An arginine stands at one end of a mostly nonpolar patch on the tail terminator from Nocardioides, on a helix flanked by strands and loops. This patch was the site for a 63-residue minibinder. None of the structures or outcomes below came from experiment; all are computed predictions.

Target sequence, possibly one domain of the protein: MPEISRRLVAVAVATRLVGVTNATGYVGKVSALSGLPGVTGTPDSPPVKSASDARVKPYFVLFPGAGTPGPETDLGDSVVDLDLPFQLTVAGGDLYDVLALADRVHAALHRWAPVVDGHQCGPLRVPPGYAPGVVLTDRDFTPHRLYTPLQYQLTAHT

Starting binder: SKEESYREFYSAIRLMIKQGYTQEQLENSDNFLNMTAQLFGGELSLEEVREIIREAFRDHRRQ

Modelled complex:
């Protein structure tokens, strides 16, 4: 029996997020692939709007999770039933940018289901009982950045 | 392994083709290229990512 591919589901989610405009997308950390001029930034030095405007350019970081086996999955058996979490940390240089990006990410992901061959994926939903926090400020590095985490989960079966 | 990453990325691109993405849309999206490279933990270089995209679209055109 084929197993769930966490990476294929994560690629589907990442691809959906390509449609979120006016923001840079990352997975796992702020990092830019060498030779790709449209994406910049490091964990300590986030992307900026331009060389002449050093305010933080809006960005998001996707954190795919390993997931929790479903009720019918036995330990040691193939993983064919999985509850997959996805965190989206959204960030920017001011409150408006963060809230606007959070809305765009939510519109892209909420109640949307990935289509992955050999998988039955339910729609992404905010986890039950999740209470969104306030927008936080990271003052440890310049420029200062504001950010907030968004949480989603889906179920996947093969 | 690098072989597994290659196969999974190729499969992901074939899925994108079925959903109507064009080669230009994927190759010209810096976000797509960067995020997918990050998902594969650096096992695939940018050139390898581009080669897989080209291969998958070429194979699709020949069907």
């Amino acid at each position: 029996m084929p197993e769930i591919s966490r990476r294929l589901v994560a690629v589907a989610v990442a691809t959906r997020l390509v449609g979120v405009t006016n923001a840079t997308g990352y997975v796992g950390k702020v990092s830019a692939l060498s030779g790709l001029p449209g994406v910049t930034g490091t964990p300590d030095s986030p992307p900026v709007k331009s060389a002449s405007d050093a305010r933080v350019k809006p960005y998001f970081v996707l954190f795919p999770g390993a997931g929790t086996p479903g009720p019918e999955t036995d330990l040691g058996d193939s993983v064919v039933d999985l509850d997959l979490p996805f965190q989206l940390t959204v960030a920017g240089g001011d409150l408006y940018d963060v809230l606007a990006l959070a809305d765009r990410v939510h519109a892209a992901l909420h109640r949307w289901a990935p289509v992955v061959d050999g998988h039955q994926c339910g729609p992404l939903r905010v986890p039950p009982g999740y209470a969104p926090g306030v927008v936080l400020t990271d003052r440890d590095f310049t420029p200062h950045r504001l950010y907030t985490p968004l949480q989603y989960q889906l179920t996947a079966h093969t | 392994s690098k072989e597994e990453s290659y196969r999974e990325f190729y499969s992901a691109i074939r899925l994108m083709i079925k959903q109507g993405y064009t080669q230009e849309q994927l190759e010209n999206s810096d976000n797509f290229l960067n995020m997918t490279a990050q998902l594969f933990g650096g096992e695939l270089s940018l050139e390898e990512v581009r080669e897989i995209i080209r291969e998958a679209f070429r194979d699709h055109r020949r069907q």

At the start, the binder's third helix lay across the target's helix and strands, while its first helix ran from the target's R7 to the loop holding V115 and D117. Each step applied swaps to the working design, the best so far, and was compared with it.

The first step, E8R with A37S, was predicted to bind far more weakly. The binder's E8 had formed a salt bridge with target R7 and a hydrogen bond with target S5, while its A37 had leaned on target L33. The variant could not be placed reliably. Facing one arginine with another was a plausible cause, though the swaps were not separated.

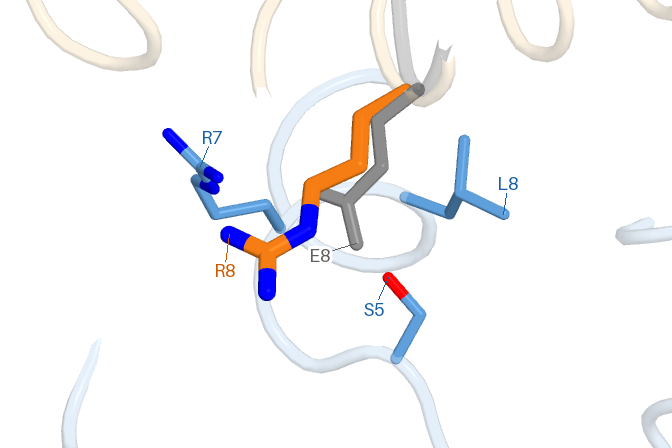
E8R overlaid on the earlier pose near target S5, R7 and L8, with the old side chain gray, the new one orange and target residues blue. In every panel, a dashed line is a polar contact in that particular model; the text goes by what most predictions agree on, which may be fewer bonds.

With Q25K and F40Y, predicted binding was improved. In the binder's second helix, K25 grazed target V18, where glutamine had made no lasting contact. In the third, Y40 lay against target R7 and V11 as phenylalanine had, adding a hydroxyl that may suit this partly polar edge. Neither swap could be credited alone, and both entered the working design.

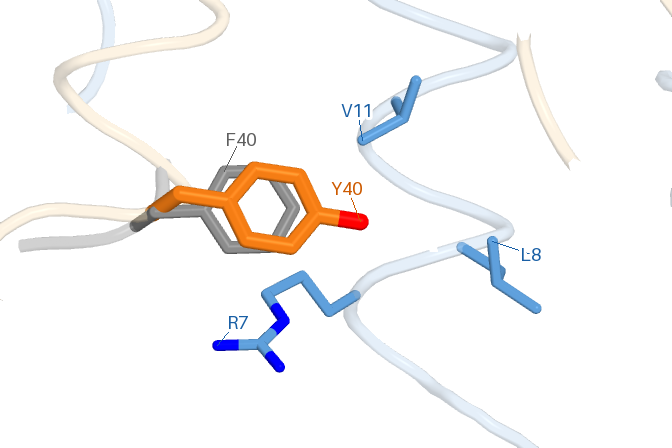
F40Y beside target R7, L8 and V11.

S29A and L33N sent computed binding sharply down. The binder's loop residue 29 lost its faint touch on target V18. Its residue 33 still met target L36, but with a polar amide in place of leucine, probably a poorer partner for a greasy side chain.

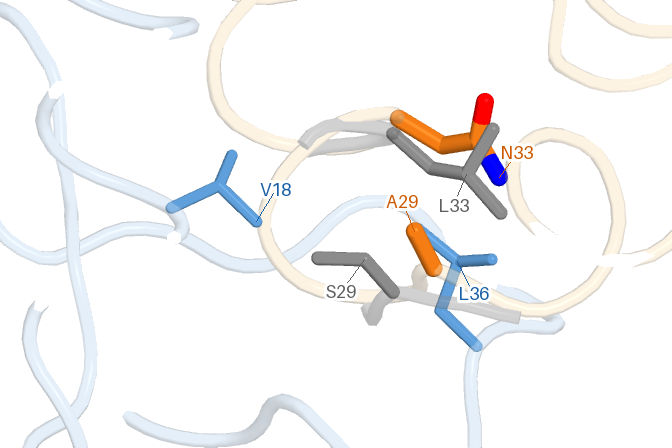
L33N and S29A with target V18 and L36.

Next came E8I with M35K, and predicted affinity decreased steeply. The binder's M35 had nestled among target A14, G25, Y26, V27 and F60, a hydrophobic hollow where burying a lysine would be costly. Isoleucine at 8 also removed the acid paired with target R7. Either change might explain why no dependable binding mode emerged.

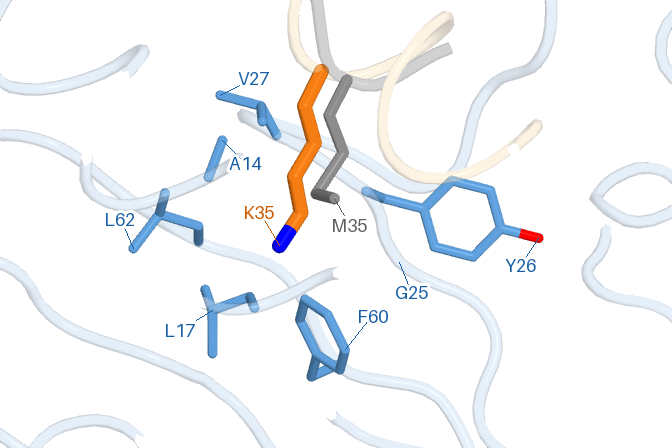
M35K overlaid on the earlier pose among target A14, L17, G25, Y26, V27, F60 and L62.

The pair Q19F and L46M was predicted to diminish binding greatly. The binder's Q19 had only brushed target V115, and L46, in its fourth helix, had rested against target L33 and L36. The variant's position on the target was uncertain, and those modest contacts did not explain so large a loss.

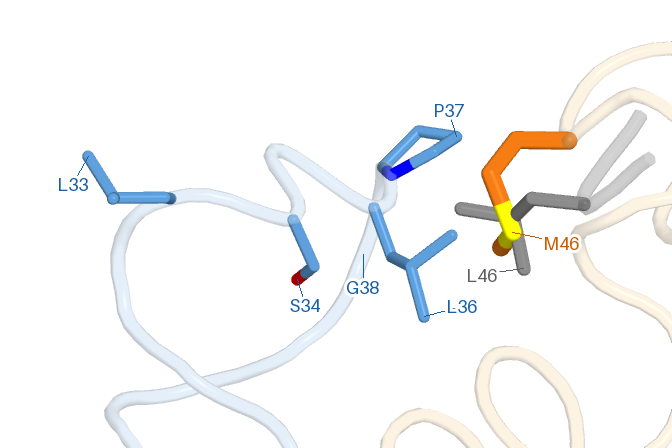
L46M near target L33, S34, L36, P37 and G38.

After N31Q and F32G, predicted binding was much reduced. The binder's N31 had hydrogen-bonded to the target backbone at A23 and G25, and its F32 had covered target T15 and V18. No reliable complex was found. Glycine removed the ring and tends to loosen a helix, while the longer glutamine may have fitted the backbone poorly.

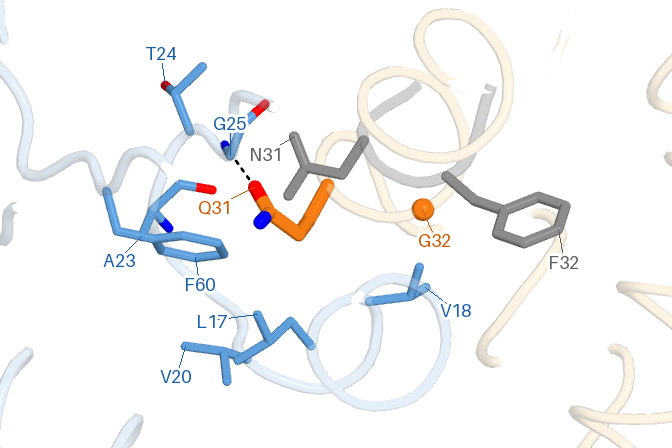
N31Q and F32G near target L17, V18, V20, A23, T24, G25 and F60.

M16Q together with A37S was predicted to bind more tightly. The binder's Q16 stayed against target T15, where an amide may suit the threonine's hydroxyl, and residue 37 skimmed target L33 before and after. Binder Q19 and S29 settled against target V115 and V18, respectively, although some backbone hydrogen bonds were lost elsewhere. Both swaps were kept. That A37S was tolerated here pointed to E8R as the trouble in the first step.

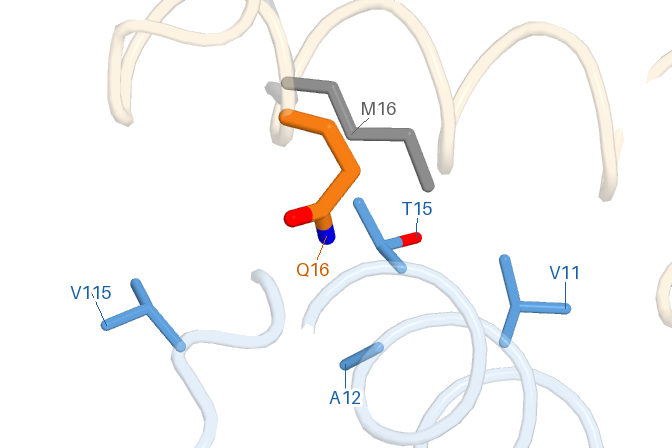
M16Q with target V11, A12, T15 and V115.

L15N and Q19I left predicted binding essentially unchanged. In the binder's first helix, N15 gave up leucine's contacts with target V115 and V116 but kept D117, while I19 took over glutamine's place against V115. Binder K18 regained an earlier salt bridge to target D117. Gains and losses may have cancelled, and the working design stayed as it was.

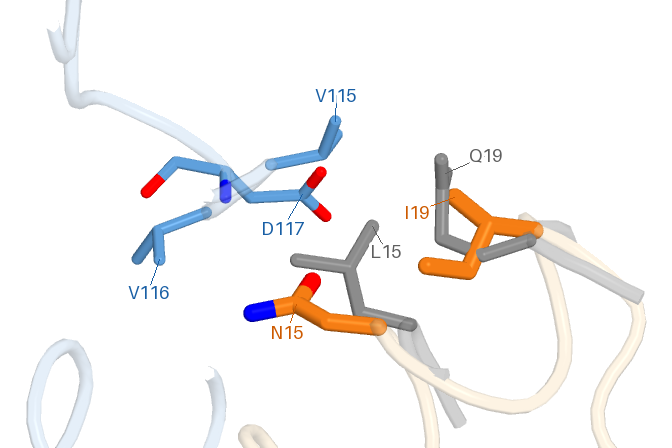
L15N and Q19I beside target V115, V116 and D117.

For Q19R with L26V, computed binding went far down. The binder's R19 reached target W112 as well as V115, but the shorter V26 lost leucine's light touch on target T15 and V18. Binder M35 also slipped off target A14. A smaller residue at 26 may have unsettled the neighboring third helix, although the arginine could not be cleared.

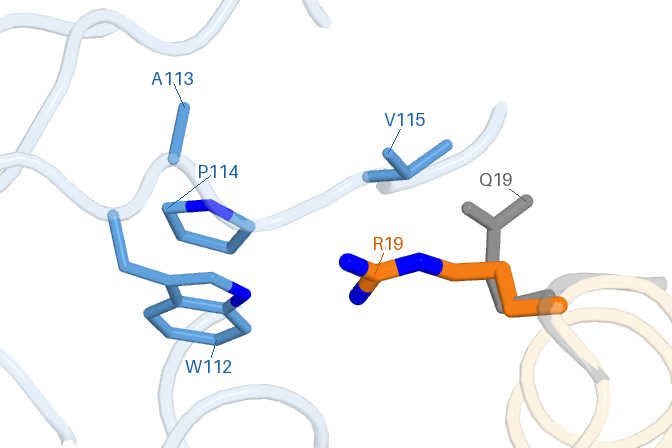
Q19R near target W112, A113, P114 and V115.

S5D and L15I made no real difference to predicted affinity. The binder's D5 turned a hydrogen bond with target R7 into a salt bridge, and its I15 kept target V116 and D117 but let go of V115. Another acid near the arginine brought no net benefit, and neither swap was retained.

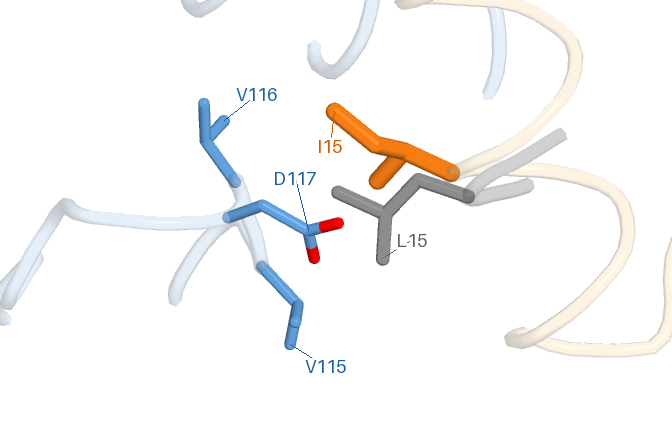
L15I next to target V115, V116 and D117.

E8L plus Y21I was predicted to bind much more weakly. Leucine at binder position 8 still touched target R7 and L8 but could not form the salt bridge. In the binder's first loop, isoleucine scarcely reached target T15, which tyrosine had covered. Nonpolar contact appeared a poor substitute for the charge pair, though the lost ring could also have mattered.

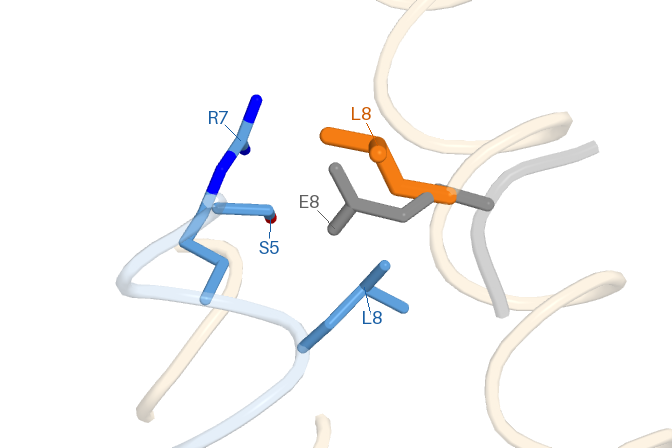
E8L beside target S5, R7 and L8.

When E8R was combined with S29V, predicted affinity decreased sharply. The working design had used E8 to pair with target R7 and S29 to touch target V18, and the variant had no trustworthy placement. Charge repulsion was again a likely factor, perhaps compounded by a branched residue in the binder's loop.

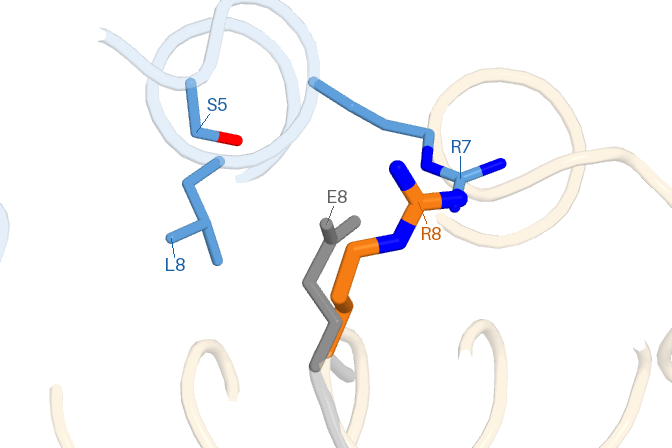
E8R overlaid on the earlier pose with target S5, R7 and L8.

E8R with S29T likewise drove computed binding far down. Threonine preserved the hydroxyl of the binder's serine near target V18, yet the complex was again uncertain. The charge reversal opposite target R7 had now accompanied a large loss with three different partners, making it the likeliest cause.

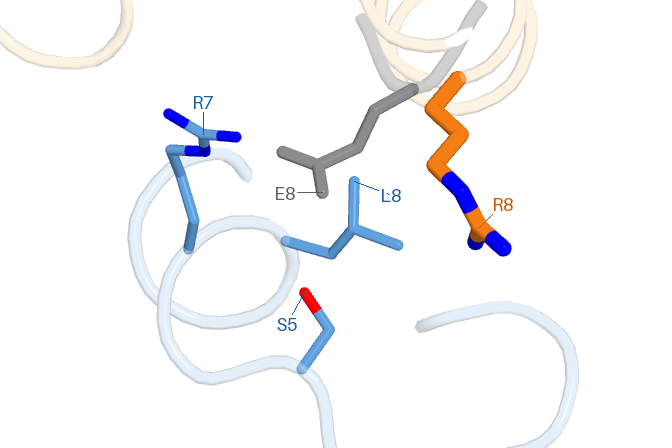
E8R near target S5, R7 and L8.

The swaps N31T and T36I were predicted to boost binding. In the binder's third helix, T31 kept the hydrogen bond to the backbone of target G25 while giving up A23 and T24. I36 reached target V11, where threonine had made no persistent contact, plausibly extending the hydrophobic face. Binder Q16 and D30 also gained hydrogen bonds to the target backbone at V115 and G38, respectively. The credit could not be divided, and both swaps joined the working design.

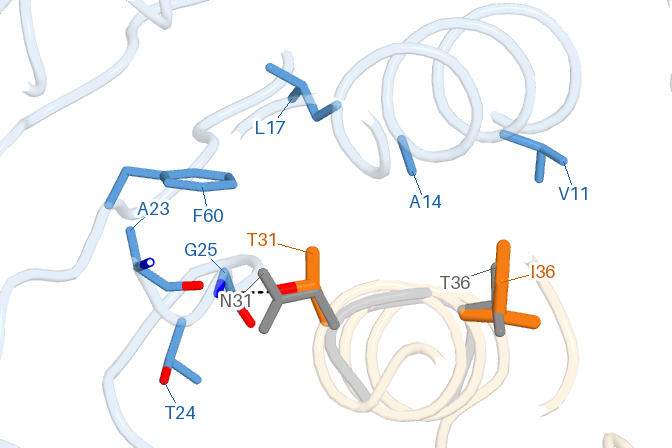
N31T and T36I among target V11, A14, L17, A23, T24, G25 and F60.

With L15I and Y40I, predicted binding was heavily reduced. The binder's I15 again lost target V115, and I40 no longer held either target R7 or V11. Since L15I had been tolerated alongside S5D, the missing aromatic ring at 40 was the stronger suspect.

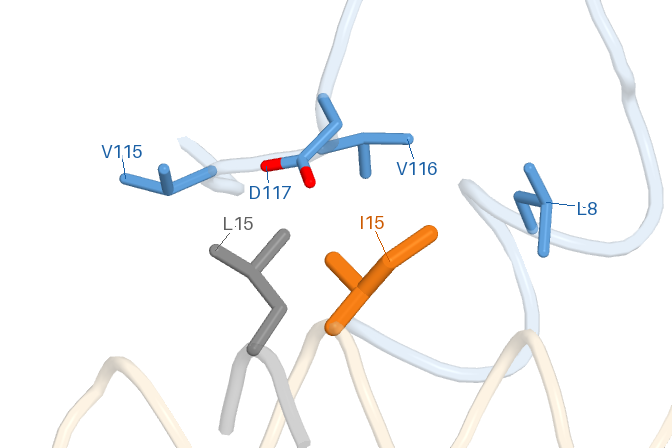
L15I near target L8, V115, V116 and D117.

S5E and I36M were predicted to bind more weakly. The binder's E5 formed a salt bridge with target R7, and its M36 still touched target V11, but the recently gained hydrogen bonds from binder Q16 and D30 disappeared. Flexible methionine may have seated the helix less well than isoleucine, though the longer acid may have contributed.

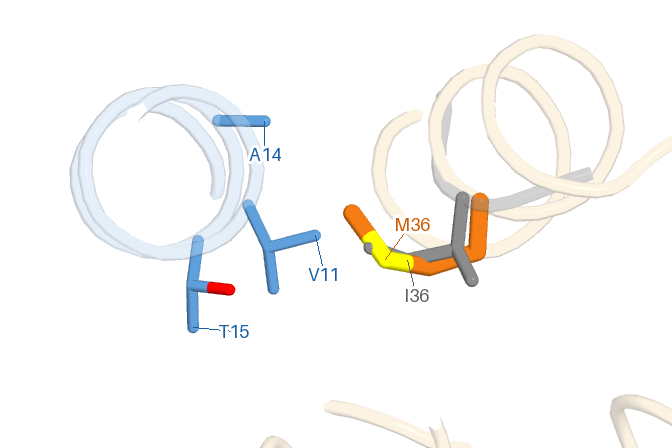
I36M with target V11, A14 and T15.

On introducing L39F and L46F, computed binding went down a long way. The binder's F39 kept leucine's contacts with target A10, V11 and V27 and added R7 and P64, while F46 touched target G35 as well as L36. However, binder Q38 lost its contact with target Y26 and its hydrogen bond to the V27 backbone. The larger rings may have pushed the third helix out of its seat.

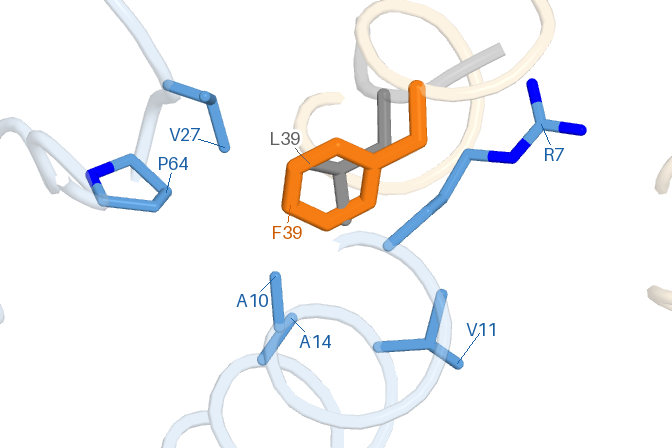
L39F among target R7, A10, V11, A14, V27 and P64.

The best design overall carried M16Q, Q25K, N31T, T36I, A37S and F40Y. It was predicted to bind far more tightly than the start, with a confidently modelled interface.

Final binder: SKEESYREFYSAIRLQIKQGYTQEKLENSDTFLNMISQLYGGELSLEEVREIIREAFRDHRRQ

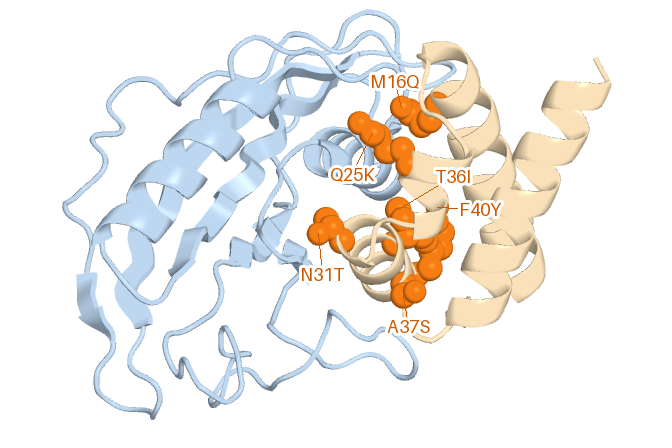
The final complex, with the target pale blue, the binder pale orange and side chains that differ from the start as orange spheres.

Because swaps always came in pairs, the preferences at single positions remained inferences. The predictions favored a binder whose third helix offered well-fitted hydrophobic side chains: M35 in the hollow around target A14, V27 and F60, L39 against target A10, V11 and V27, I36 on target V11, and F32 over target T15 and V18. Binder L33 and L46 covered target L36. Polar residues held the target's backbone alongside, with T31 and N34 bonding to G25, and Q38 to V27 and K29.

At target R7, the predictions favored an acid at binder position 8 and an aromatic ring at 40, with binder E43 supplying a further salt bridge. An added acid at 5 brought no net gain. Near the target's V115 loop, the favored design had glutamine at 16, while position 15 accepted several side chains. The changes to avoid were those that accompanied large predicted losses: a positive or nonpolar residue at 8, a charge at 35, loss of the rings at 21, 32 or 40, smaller or polar replacements for the leucines at 26 and 33, and extra bulk at 39 and 46.